Designing an antibody against a thioredoxin from Pontibacter indicus

Let's begin with a tryptophan. It sits in a loop just ahead of the Cys-Gly-Ser-Cys motif of our target, a thiol-disulfide isomerase, or thioredoxin, from Pontibacter indicus. Nearby lie a hydrophobic loop and a helix rich in lysine and arginine.

Here is the target: MPFYFLFLPWLLAFSLALGRSMAQHPQPSEPSIKIGQPVPDVSFSRVLHHPAGTARLSDFRGKLVLIDFWATWCGSCKLALPKLDAIQQEFGDKVQVLLVNSQSTGDTEAKIEKYFDRWRRPDGSRYPLAAAVNDTTLNALFPHQLIPHIVWIAPNGTLHAVTGADELTPEKVRAALKGNRRHTRNHDKP

And here is our starting binder, an antibody Fv: VH: QVQLQQSGAELVKPGASVKISCKASGVTFTDFYMNWVKQRPGKGLEWIGQIDADDGDTNYNGKFKGKATLTADKSSSTAYMQLSSLSSEDSAVYFCARDDGTDHTDAMEYWGQGTSVTVSS VL: DIQMTQTTSSLSASLGDRVTISCRASQDINNALNWYQQKPDGTVKLLIYYATTLTSGVPSRFSGSGSGTDYSLTISNLEQEDIATYFCQQVDSAVHTFGGGTKLEIK

This is the structural model for those sequences.
């Protein structure tokens, strides 16, 4: 049994043997990237529907990147996929949609592949959206409670916006492509 | 025409197990999920879980983990649910219901007629 | 798990009435909501999916509305065959959950 790391946070907080009861609430480290700040480069080791099969976030510099956090079991995520497909088609090489399925969703690569094999456009063609599978890197950079969760990265690699799927409109995309002019904040808050 | 035919009513003793079948016809037994739903007398509907008709992959409501086991047999186009360690709380009507894996609505379009399970001592 | 609440468990109405059945989710489910009808004989039928889309073959007097956490099923011009129990269901999480149901009766 490997004793050297078995204990620290997990045994104390979660699976302690009997006789110890030490409640620690999780402390959210807030390594949040703020609007306007550079997004660190990250690597995606498996990207479906992407010629290289892998990617780095910096590969998409010069494009507006729309990161969509989703899961195969999320009904509202599925409703958002046709909107993202329409955006990818309308804006061509100015926009990169990247679907991200985090490891924490419990989805397997096989489930994700099966999803895209079955989910078709009305004309029967496949959705060609780039889809990173089993991602372990982005949840810490972009903490979120609910999906779909959309992260907008400007062409210069800075964080433009963080939204739900209801903000996925051609108007909002055009505004983001002009990104250094104006930044609509505060009115999106309750 | 899609049709789901369930096995007949079961009268079982506490502590026993029972296995309910749901035979699909009028559809290829692939490209959908078979869902199972519990309804106790005078109560609402509870989702038990689902099984992928193609590869047998399952998703369970945590309340029913250890109680229900879902399997499928492609060669007979039949899904099964086994209920173990039966108690009076398990007395209910159990439905199978198909959702269309290509539709992505997770809506259960087709329902079996239900199987009554009665647990009595 | 997402909790689904149908506050009204039983509802009486007259033939020809407009009836509204409500459903609330414990969190925003972004229209990932279905409505089902269970007839007195126990048979179950899908009426509406994605909150507002009418299933093929369902009479146009049925409609769905709502967003966020609050959803409704409306029956315009109630008919005798609409005597049933109506259930909402969310499909936005890994565990799909139903509301407690609303039993509709004719006065």
């Amino acid at each position: 049994m490997p004793f050297y790391f078995l204990f620290l946070p997990w045994l104390l907080a979660f699976s302690l043997a009997l006789g110890r009861s030490m409640a620690q609430h999780p402390q959210p480290s807030e390594p949040s990237i703020k609007i306007g700040q550079p997004v660190p480069d990250v690597s995606f080791s498996r990207v479906l529907h992407h010629p290289a099969g892998t990617a780095r976030l910096s590969d998409f510099r010069g494009k507006l990147v729309l990161i969509d956090f989703w899961a195969t079991w999320c009904g509202s995520c599925k409703l958002a996929l046709p909107k993202l497909d329409a955006i990818q088609q309308e804006f061509g090489d100015k926009v990169q949609v990247l679907l991200v399925n985090s490891q924490s969703t419990g989805d397997t690569e096989a489930k994700i592949e099966k999803y895209f094999d079955r989910w078709r456009r009305p004309d029967g063609s496949r959705y060609p959206l780039a889809a990173a599978v089993n991602d372990t890197t982005l949840n810490a950079l972009f903490p979120h409670q609910l999906i779909p969760h959309i992260v907008w990265i400007a062409p210069n690699g800075t964080l433009h916006a963080v939204t739900g799927a209801d903000e996925l409109t051609p108007e909002k995309v055009r505004a983001a492509l002009k990104g250094n002019r104006r930044h609509t904040r505060n009115h999106d808050k309750p | 025409q899609v049709q789901l035919q369930q096995s007949g009513a079961e009268l079982v003793k506490p502590g026993a197990s029972v296995k309910i079948s749901c035979k699909a016809s009028g559809v290829t037994f692939t490209d959908f999920y078979m869902n199972w739903v519990k309804q106790r007398p005078g109560k609402g509907l509870e989702w038990i879980g689902q099984i992928d008709a193609d590869d047998g992959d399952t998703n369970y409501n945590g309340k029913f983990k250890g109680k229900a086991t879902l399997t499928a047999d492609k060669s007979s186009s039949t899904a099964y649910m086994q209920l173990s360690s039966l108690s009076s709380e398990d007395s209910a009507v159990y439905f199978c219901a198909r959702d269309d894996g290509t539709d992505h609505t997770d809506a259960m379009e087709y329902w079996g007629q239900g199987t009554s399970v009665t647990v009595s001592s | 798990d997402i909790q689904m609440t149908q506050t009204t468990s039983s509802l009486s109405a007259s033939l020809g009435d407009r009836v509204t059945i409500s459903c609330r989710a414990s969190q925003d489910i972004n229209n990932a909501l279905n409505w089902y009808q269970q007839k007195p004989d126990g048979t179950v039928k899908l009426l509406i999916y994605y909150a507002t889309t009418l299933t093929s073959g369902v009479p146009s007097r049925f409609s769905g509305s709502g967003s966020g956490t609050d959803y409704s099923l409306t029956i315009s011009n109630l008919e005798q065959e609409d005597i049933a129990t109506y259930f909402c269901q969310q499909v936005d999480s890994a565990v799909h959950t139903f509301g407690g149901g609303t039993k509709l009766e004719i006065k």

Every structure and every effect on binding here is computed rather than measured. Heavy and light chain residues carry H: and L:, target residues have no prefix, and numbering runs sequentially along each chain instead of following an antibody scheme.

At the start, heavy chain aspartates form salt bridges with Lys78, Lys111, Lys114 and Arg118, while the light chain covers Trp73, Gly75, Ser76 and Leu79. Each mutant is built on the running best and replaces it only by ranking higher.

For the binder carrying H:H104F, predicted association is disfavored relative to the starting design. In CDR-H3, H:His104 lies against Tyr115 and Trp119 and hydrogen bonds to the Trp119 backbone. Phenylalanine keeps a ring but cannot make that bond. The mutant has no reliable modelled placement, however, so the cause stays uncertain.

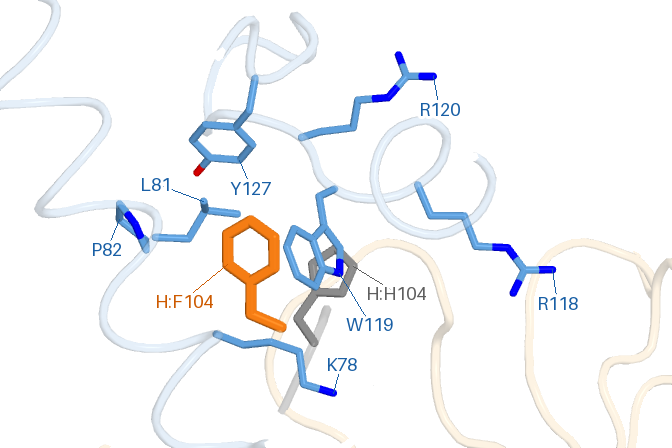
H:H104F is shown near Lys78, Arg118 and Trp119, with the old side chain gray, the new one orange and target residues blue. Only one of the repeated predictions is pictured each time, with dashes for its possible hydrogen bonds; the text goes by what most predictions agree on, which may be fewer bonds.

With H:D55N, predicted binding weakens sharply. H:Asp55, in CDR-H2, makes a salt bridge with Lys114, and the mutant cannot be placed with confidence. Asparagine has nearly the same shape but is neutral, so we can infer that the charge matters.

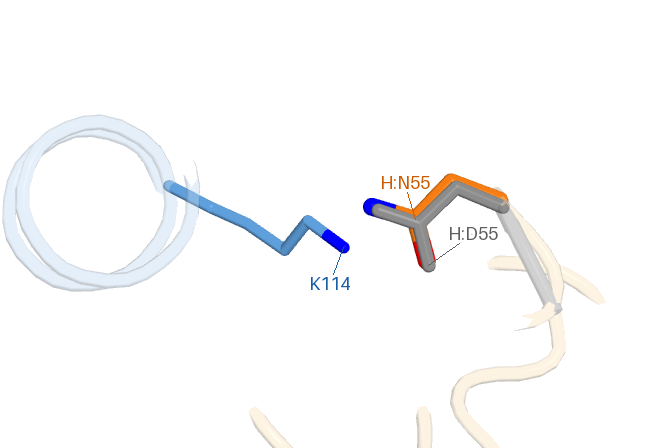
H:D55N is laid onto the earlier design's pose beside Lys114.

The short version for H:D31E with H:D52N: likely much worse binding. H:Asp31 in CDR-H1 pairs with Arg118, and H:Asp52 in CDR-H2 with both Lys114 and Arg118. No dependable complex emerges afterward. Lengthening one acid or neutralizing the other could each disturb this network.

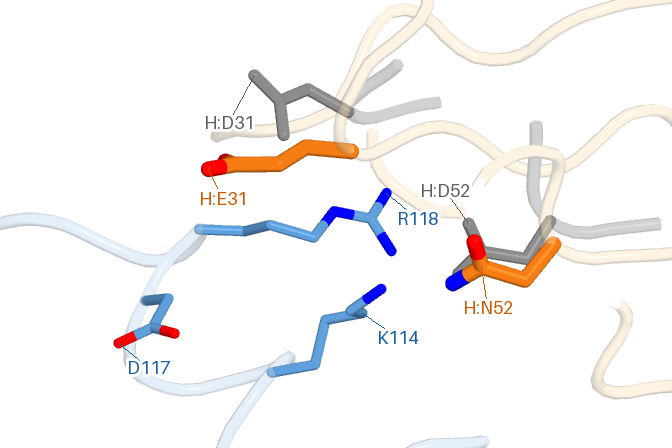
H:D31E and H:D52N appear with Lys114, Asp117 and Arg118.

For the binder carrying H:T102Y, H:H104K, L:N30V and L:D92Q, computed association is on par with the running best. H:Tyr102 stays peripheral, like the threonine, and H:Lys104 gives up the histidine's hold on Tyr115 and Trp119. Meanwhile L:Val30 keeps the contact with Ser76, and L:Gln92 retains hydrogen bonding to Ser76 while also reaching the Ile147 backbone. Gains and losses may cancel, and we keep the starting design.

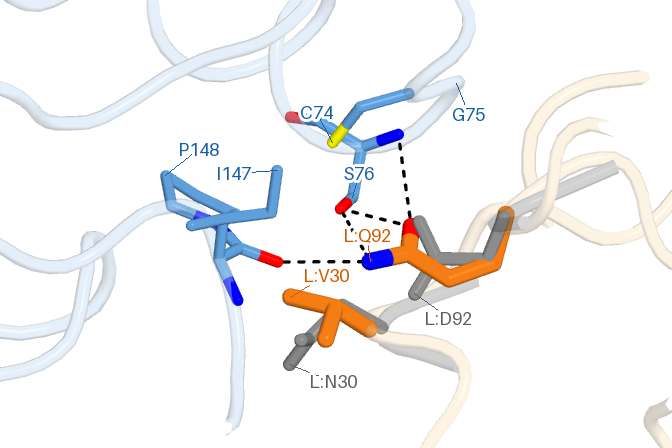
L:D92Q and L:N30V appear with Gly75, Ser76 and Ile147.

With H:T102Y, L:D92W, L:S93Y and L:A94V, modelled binding weakens greatly. In CDR-L3, L:Asp92 hydrogen bonds to Ser76, L:Ser93 grazes Trp73, and L:Ala94 rests against that ring. Larger side chains may crowd this loop, but without a trustworthy structure we cannot single one out.

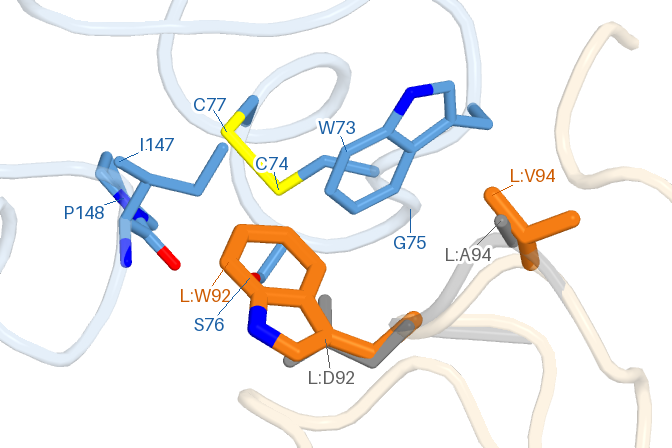
L:D92W and L:A94V are laid onto the earlier design's pose near Trp73, Ser76 and Ile147.

The short version for L:A94K: better binding is predicted. Like alanine, the lysine touches Trp73, but it also hydrogen bonds to the backbone of Thr105. Its hydrocarbon stem presumably suits the ring while its amino group reaches polar atoms beyond. This becomes the running best.

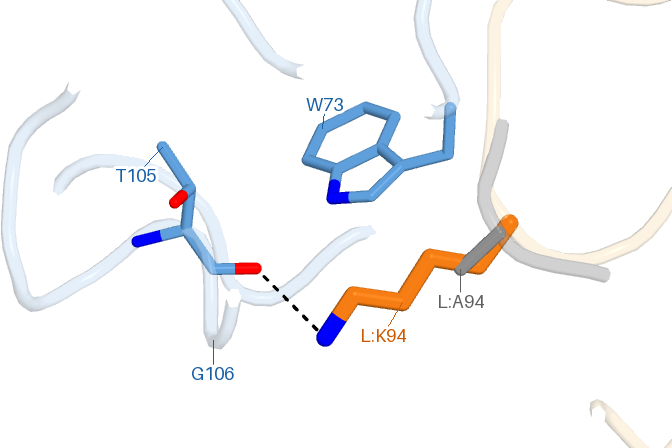
L:A94K appears with Trp73, Thr105 and Gly106.

For the binder carrying H:D54I, H:T105P, L:N30V and L:D92Q, predicted association is favored over the running best. Isoleucine removes a salt bridge that H:Asp54 makes with Lys114 in the current model, but H:Asp57 picks up that partner. H:Pro105 settles against Lys78 and Trp119, where threonine had no lasting contact. L:Val30 stays on Ser76, and L:Gln92, longer than aspartate, trades a bond to the Gly75 backbone for one to that of Ile147. L:Asp28 also meets Leu146, and L:Tyr50 meets Gly75. Broader packing may explain the gain, and all four substitutions go forward together.

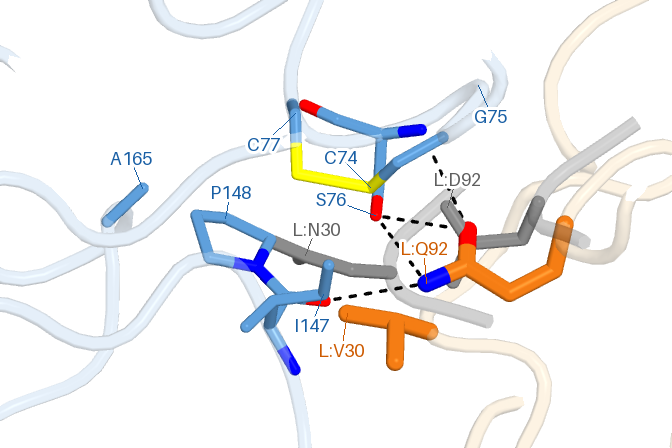
L:D92Q and L:N30V appear with Gly75, Ser76, Ile147 and Pro148.

With H:T102S and H:H104K, computed binding improves. In CDR-H3, serine only skims the target, as threonine did, and H:His104 has by now lost its steady contacts, which lysine does not restore. Elsewhere H:Asp55 nestles against Lys114, while L:Lys94 loses its bond to Thr105. These contacts don't readily explain the gain. We carry both substitutions forward.

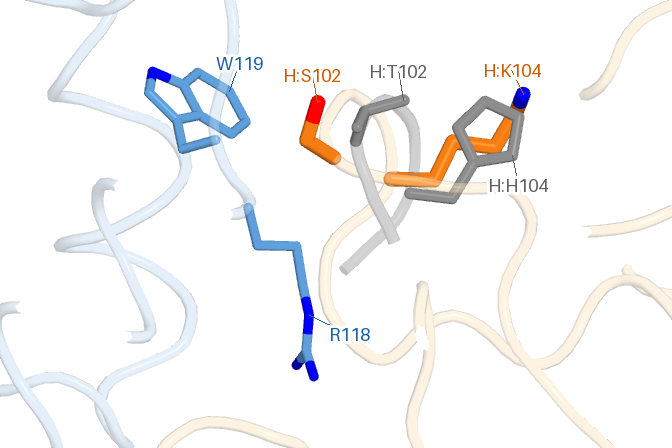
H:T102S and H:H104K appear with Arg118 and Trp119.

The short version for H:F32Q with L:T52S: we expect better binding. The CDR-H1 phenylalanine only brushes Arg118 and glutamine makes no stable contact, while the CDR-L2 position stays off the target either way. Any effect is presumably indirect. Both substitutions join the running best.

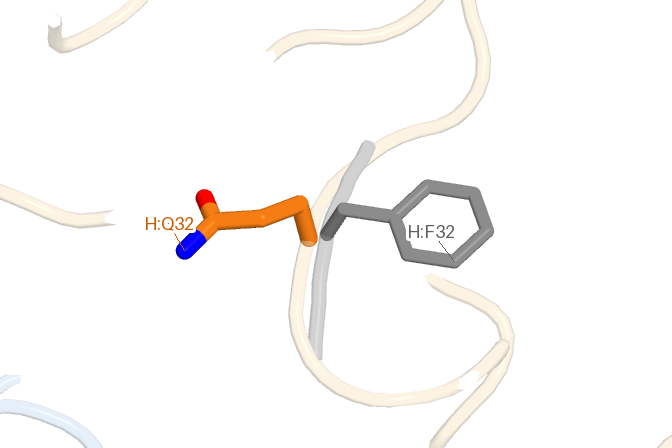
H:F32Q is shown with no target residue close enough to draw.

For the binder carrying L:V30L and L:V91S, modelled association is strongly disfavored relative to the running best. L:Val30, in CDR-L1, fits against Ser76 and hydrogen bonds to it through its own backbone. Leucine loses both interactions and meets Leu146 instead. L:Ser91 preserves the backbone bond to Gly75, though it could alter packing within the antibody. The heavy chain gains hydrogen bonds to Lys111 and Lys114 but loses H:Thr30's bond to Arg118 and H:Asp55's packing against Lys114. Either substitution could be responsible.

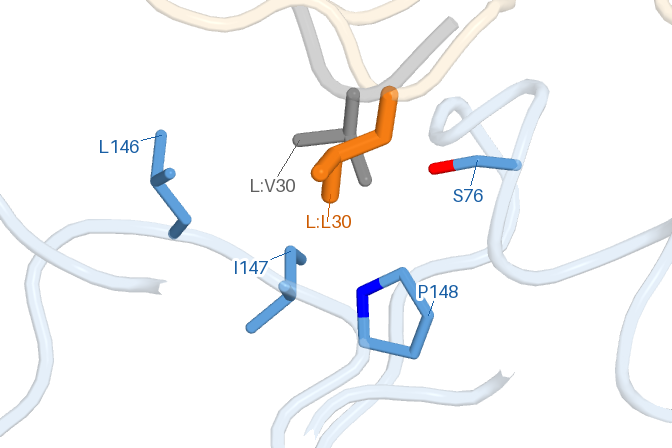
L:V30L appears with Ser76, Leu146, Ile147 and Pro148.

With H:D31S, H:Y33F, H:D106S and L:Y50F, predicted binding weakens. The serines give up H:Asp31's backbone bond to Arg118 and H:Asp106's salt bridge with Lys78, and H:Phe33 loses an already faint contact. L:Phe50 still covers Gly75 and Leu79 but, lacking the hydroxyl, no longer bonds to the Gly75 backbone. New packing against Arg118 and Trp119 apparently cannot repay these polar losses.

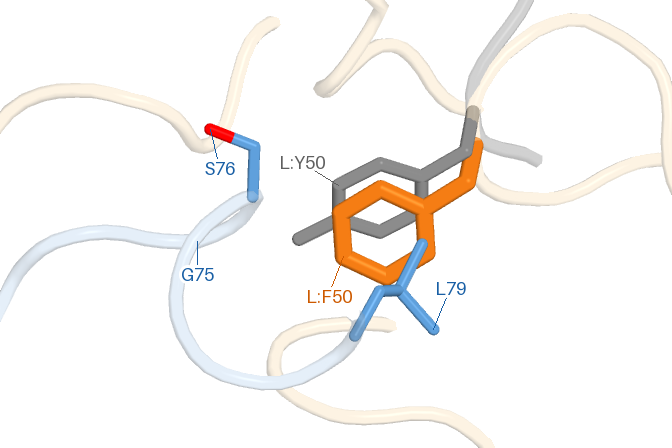
L:Y50F appears with Gly75, Ser76 and Leu79.

The short version for H:I54K with L:V30A: worse binding is expected. H:Lys54 remains at the margin, as isoleucine was, but brings positive charge toward Arg118. L:Ala30 keeps the backbone bond to Ser76, yet its packing moves to Leu146, and the whole binder shifts. Repulsion, a looser fit at Ser76, or both may be at work.

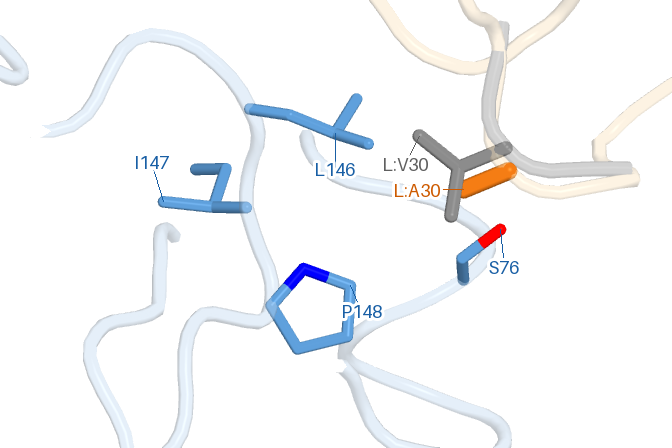
L:V30A appears with Ser76, Leu146, Ile147 and Pro148.

For the binder carrying H:Q32H and L:V30I, computed association is disfavored relative to the running best. Histidine adds only a glancing contact with Arg118. Isoleucine touches both Ser76 and Leu146 but loses valine's backbone bond, and heavy chain packing against Lys114 and Leu79 falls away. Perhaps even one extra carbon displaces CDR-L1, although this pair cannot establish that.

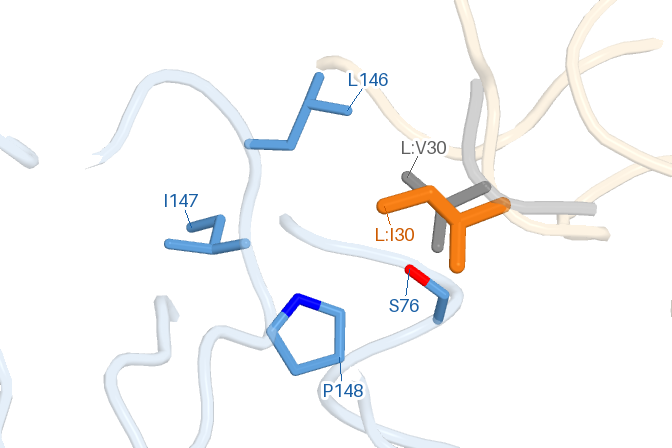
L:V30I appears with Ser76, Leu146, Ile147 and Pro148.

With H:D55K, H:D106N, L:D28N and L:Y50R, predicted binding weakens severely. The original residues engage Lys114, Lys78, Leu146 and the Gly75 and Leu79 patch, respectively, and the mutant finds no convincing position. Every substitution makes the binder more positive, which probably suits this basic surface poorly.

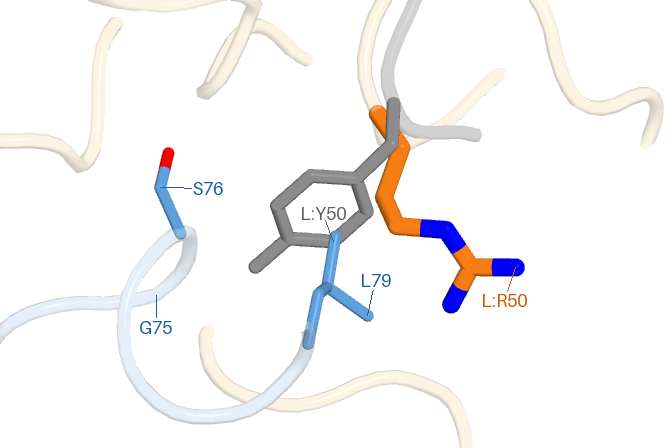
L:Y50R appears with Gly75, Ser76 and Leu79.

The short version for H:T30W, H:D52Q, L:V30Q and L:V91Y: far worse binding is predicted. H:Trp30 loses the backbone bond to Arg118, and H:Gln52 loses the salt bridges to Lys114 and Arg118. L:Gln30 leaves Ser76 for the Ile147 backbone. L:Tyr91 keeps its backbone bond and leans on Gly75, while L:Tyr50 lets go of that glycine. The binder shifts and H:Asp57 parts from Lys114, so the damage seems spread across both chains.

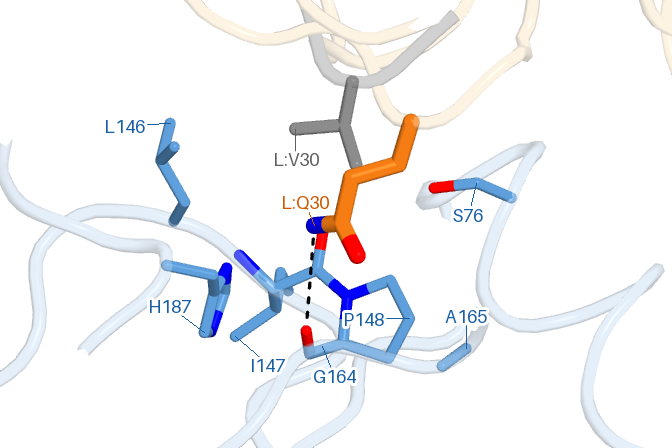
L:V30Q appears with Ser76, Leu146, Ile147 and Ala165.

For the binder carrying H:S102V and L:D28S, modelled association is disfavored relative to the running best. Valine turns a faint contact with Trp119 into packing, and serine keeps Leu146 while adding Pro190, though H:Pro105 leaves Leu79. The contacts give no clear explanation, but the lost negative charge may contribute.

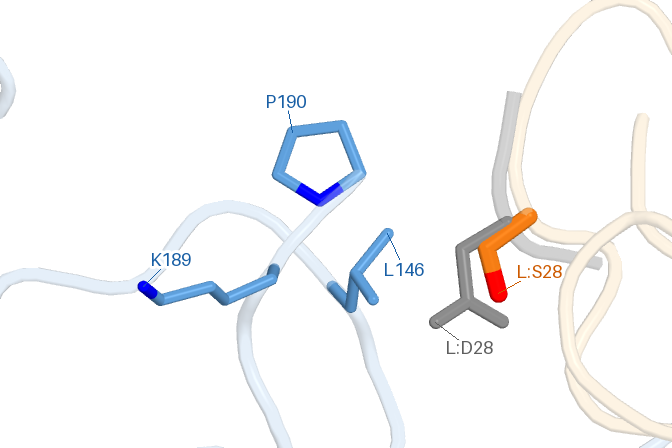
L:D28S appears with Leu146, Lys189 and Pro190.

With L:K94R, predicted binding holds steady. Arginine lies against Trp73 as lysine does and recovers the bond to the Thr105 backbone, but its charge sits close to Lys111. The two effects plausibly cancel, and lysine stays.

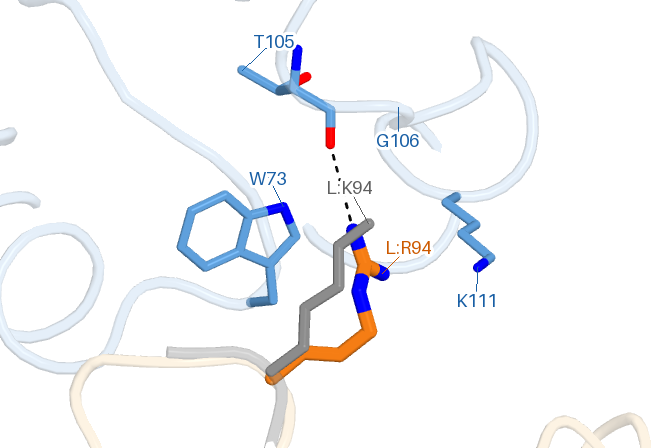
L:K94R appears with Trp73, Thr105, Gly106 and Lys111.

Our best design overall therefore carries H:F32Q, H:D54I, H:T102S, H:H104K, H:T105P, L:N30V, L:T52S, L:D92Q and L:A94K. It is predicted to bind far better than the start, with a confidently modelled interface.

Here is its sequence: VH: QVQLQQSGAELVKPGASVKISCKASGVTFTDQYMNWVKQRPGKGLEWIGQIDAIDGDTNYNGKFKGKATLTADKSSSTAYMQLSSLSSEDSAVYFCARDDGSDKPDAMEYWGQGTSVTVSS VL: DIQMTQTTSSLSASLGDRVTISCRASQDIVNALNWYQQKPDGTVKLLIYYASTLTSGVPSRFSGSGSGTDYSLTISNLEQEDIATYFCQQVQSKVHTFGGGTKLEIK

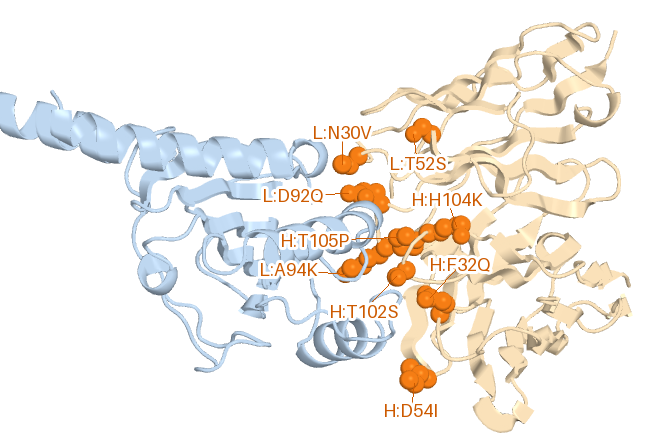
The whole final complex shows the target in pale blue, the binder in pale orange and side chains that differ from the start as orange spheres.

So what does this target want? Facing its basic residues, the predictions favor acids: H:Asp52 between Lys114 and Arg118, H:Asp55 and H:Asp57 at Lys114, and H:Asp106 at Lys78. The evidence is cleanest for H:Asp55, the only one changed alone, and not every acid is needed, since H:Asp54 is replaced in an improved design. The backbones of H:Thr30 and H:Asp31 also hold Arg118, and H:Pro105 offers a compact nonpolar ring to Lys78 and Leu79.

Around the cysteine motif, the predictions favor a close fit. That means a small branched L:Val30 at Ser76, the ring and hydroxyl of L:Tyr50 at Leu79 and Gly75, the L:Val91 backbone at Gly75, and the amide of L:Gln92 spanning Ser76 and Ile147, with L:Asp28 beside Leu146. These preferences come from grouped substitutions and remain tentative. Single substitutions do support a long basic side chain beside Trp73, where L:Lys94 and L:Arg94 fare alike.

The predictions argue against neutralizing or reversing the central aspartates, loading CDR-L3 with aromatic bulk, and exchanging the fit at Ser76 for contacts farther out.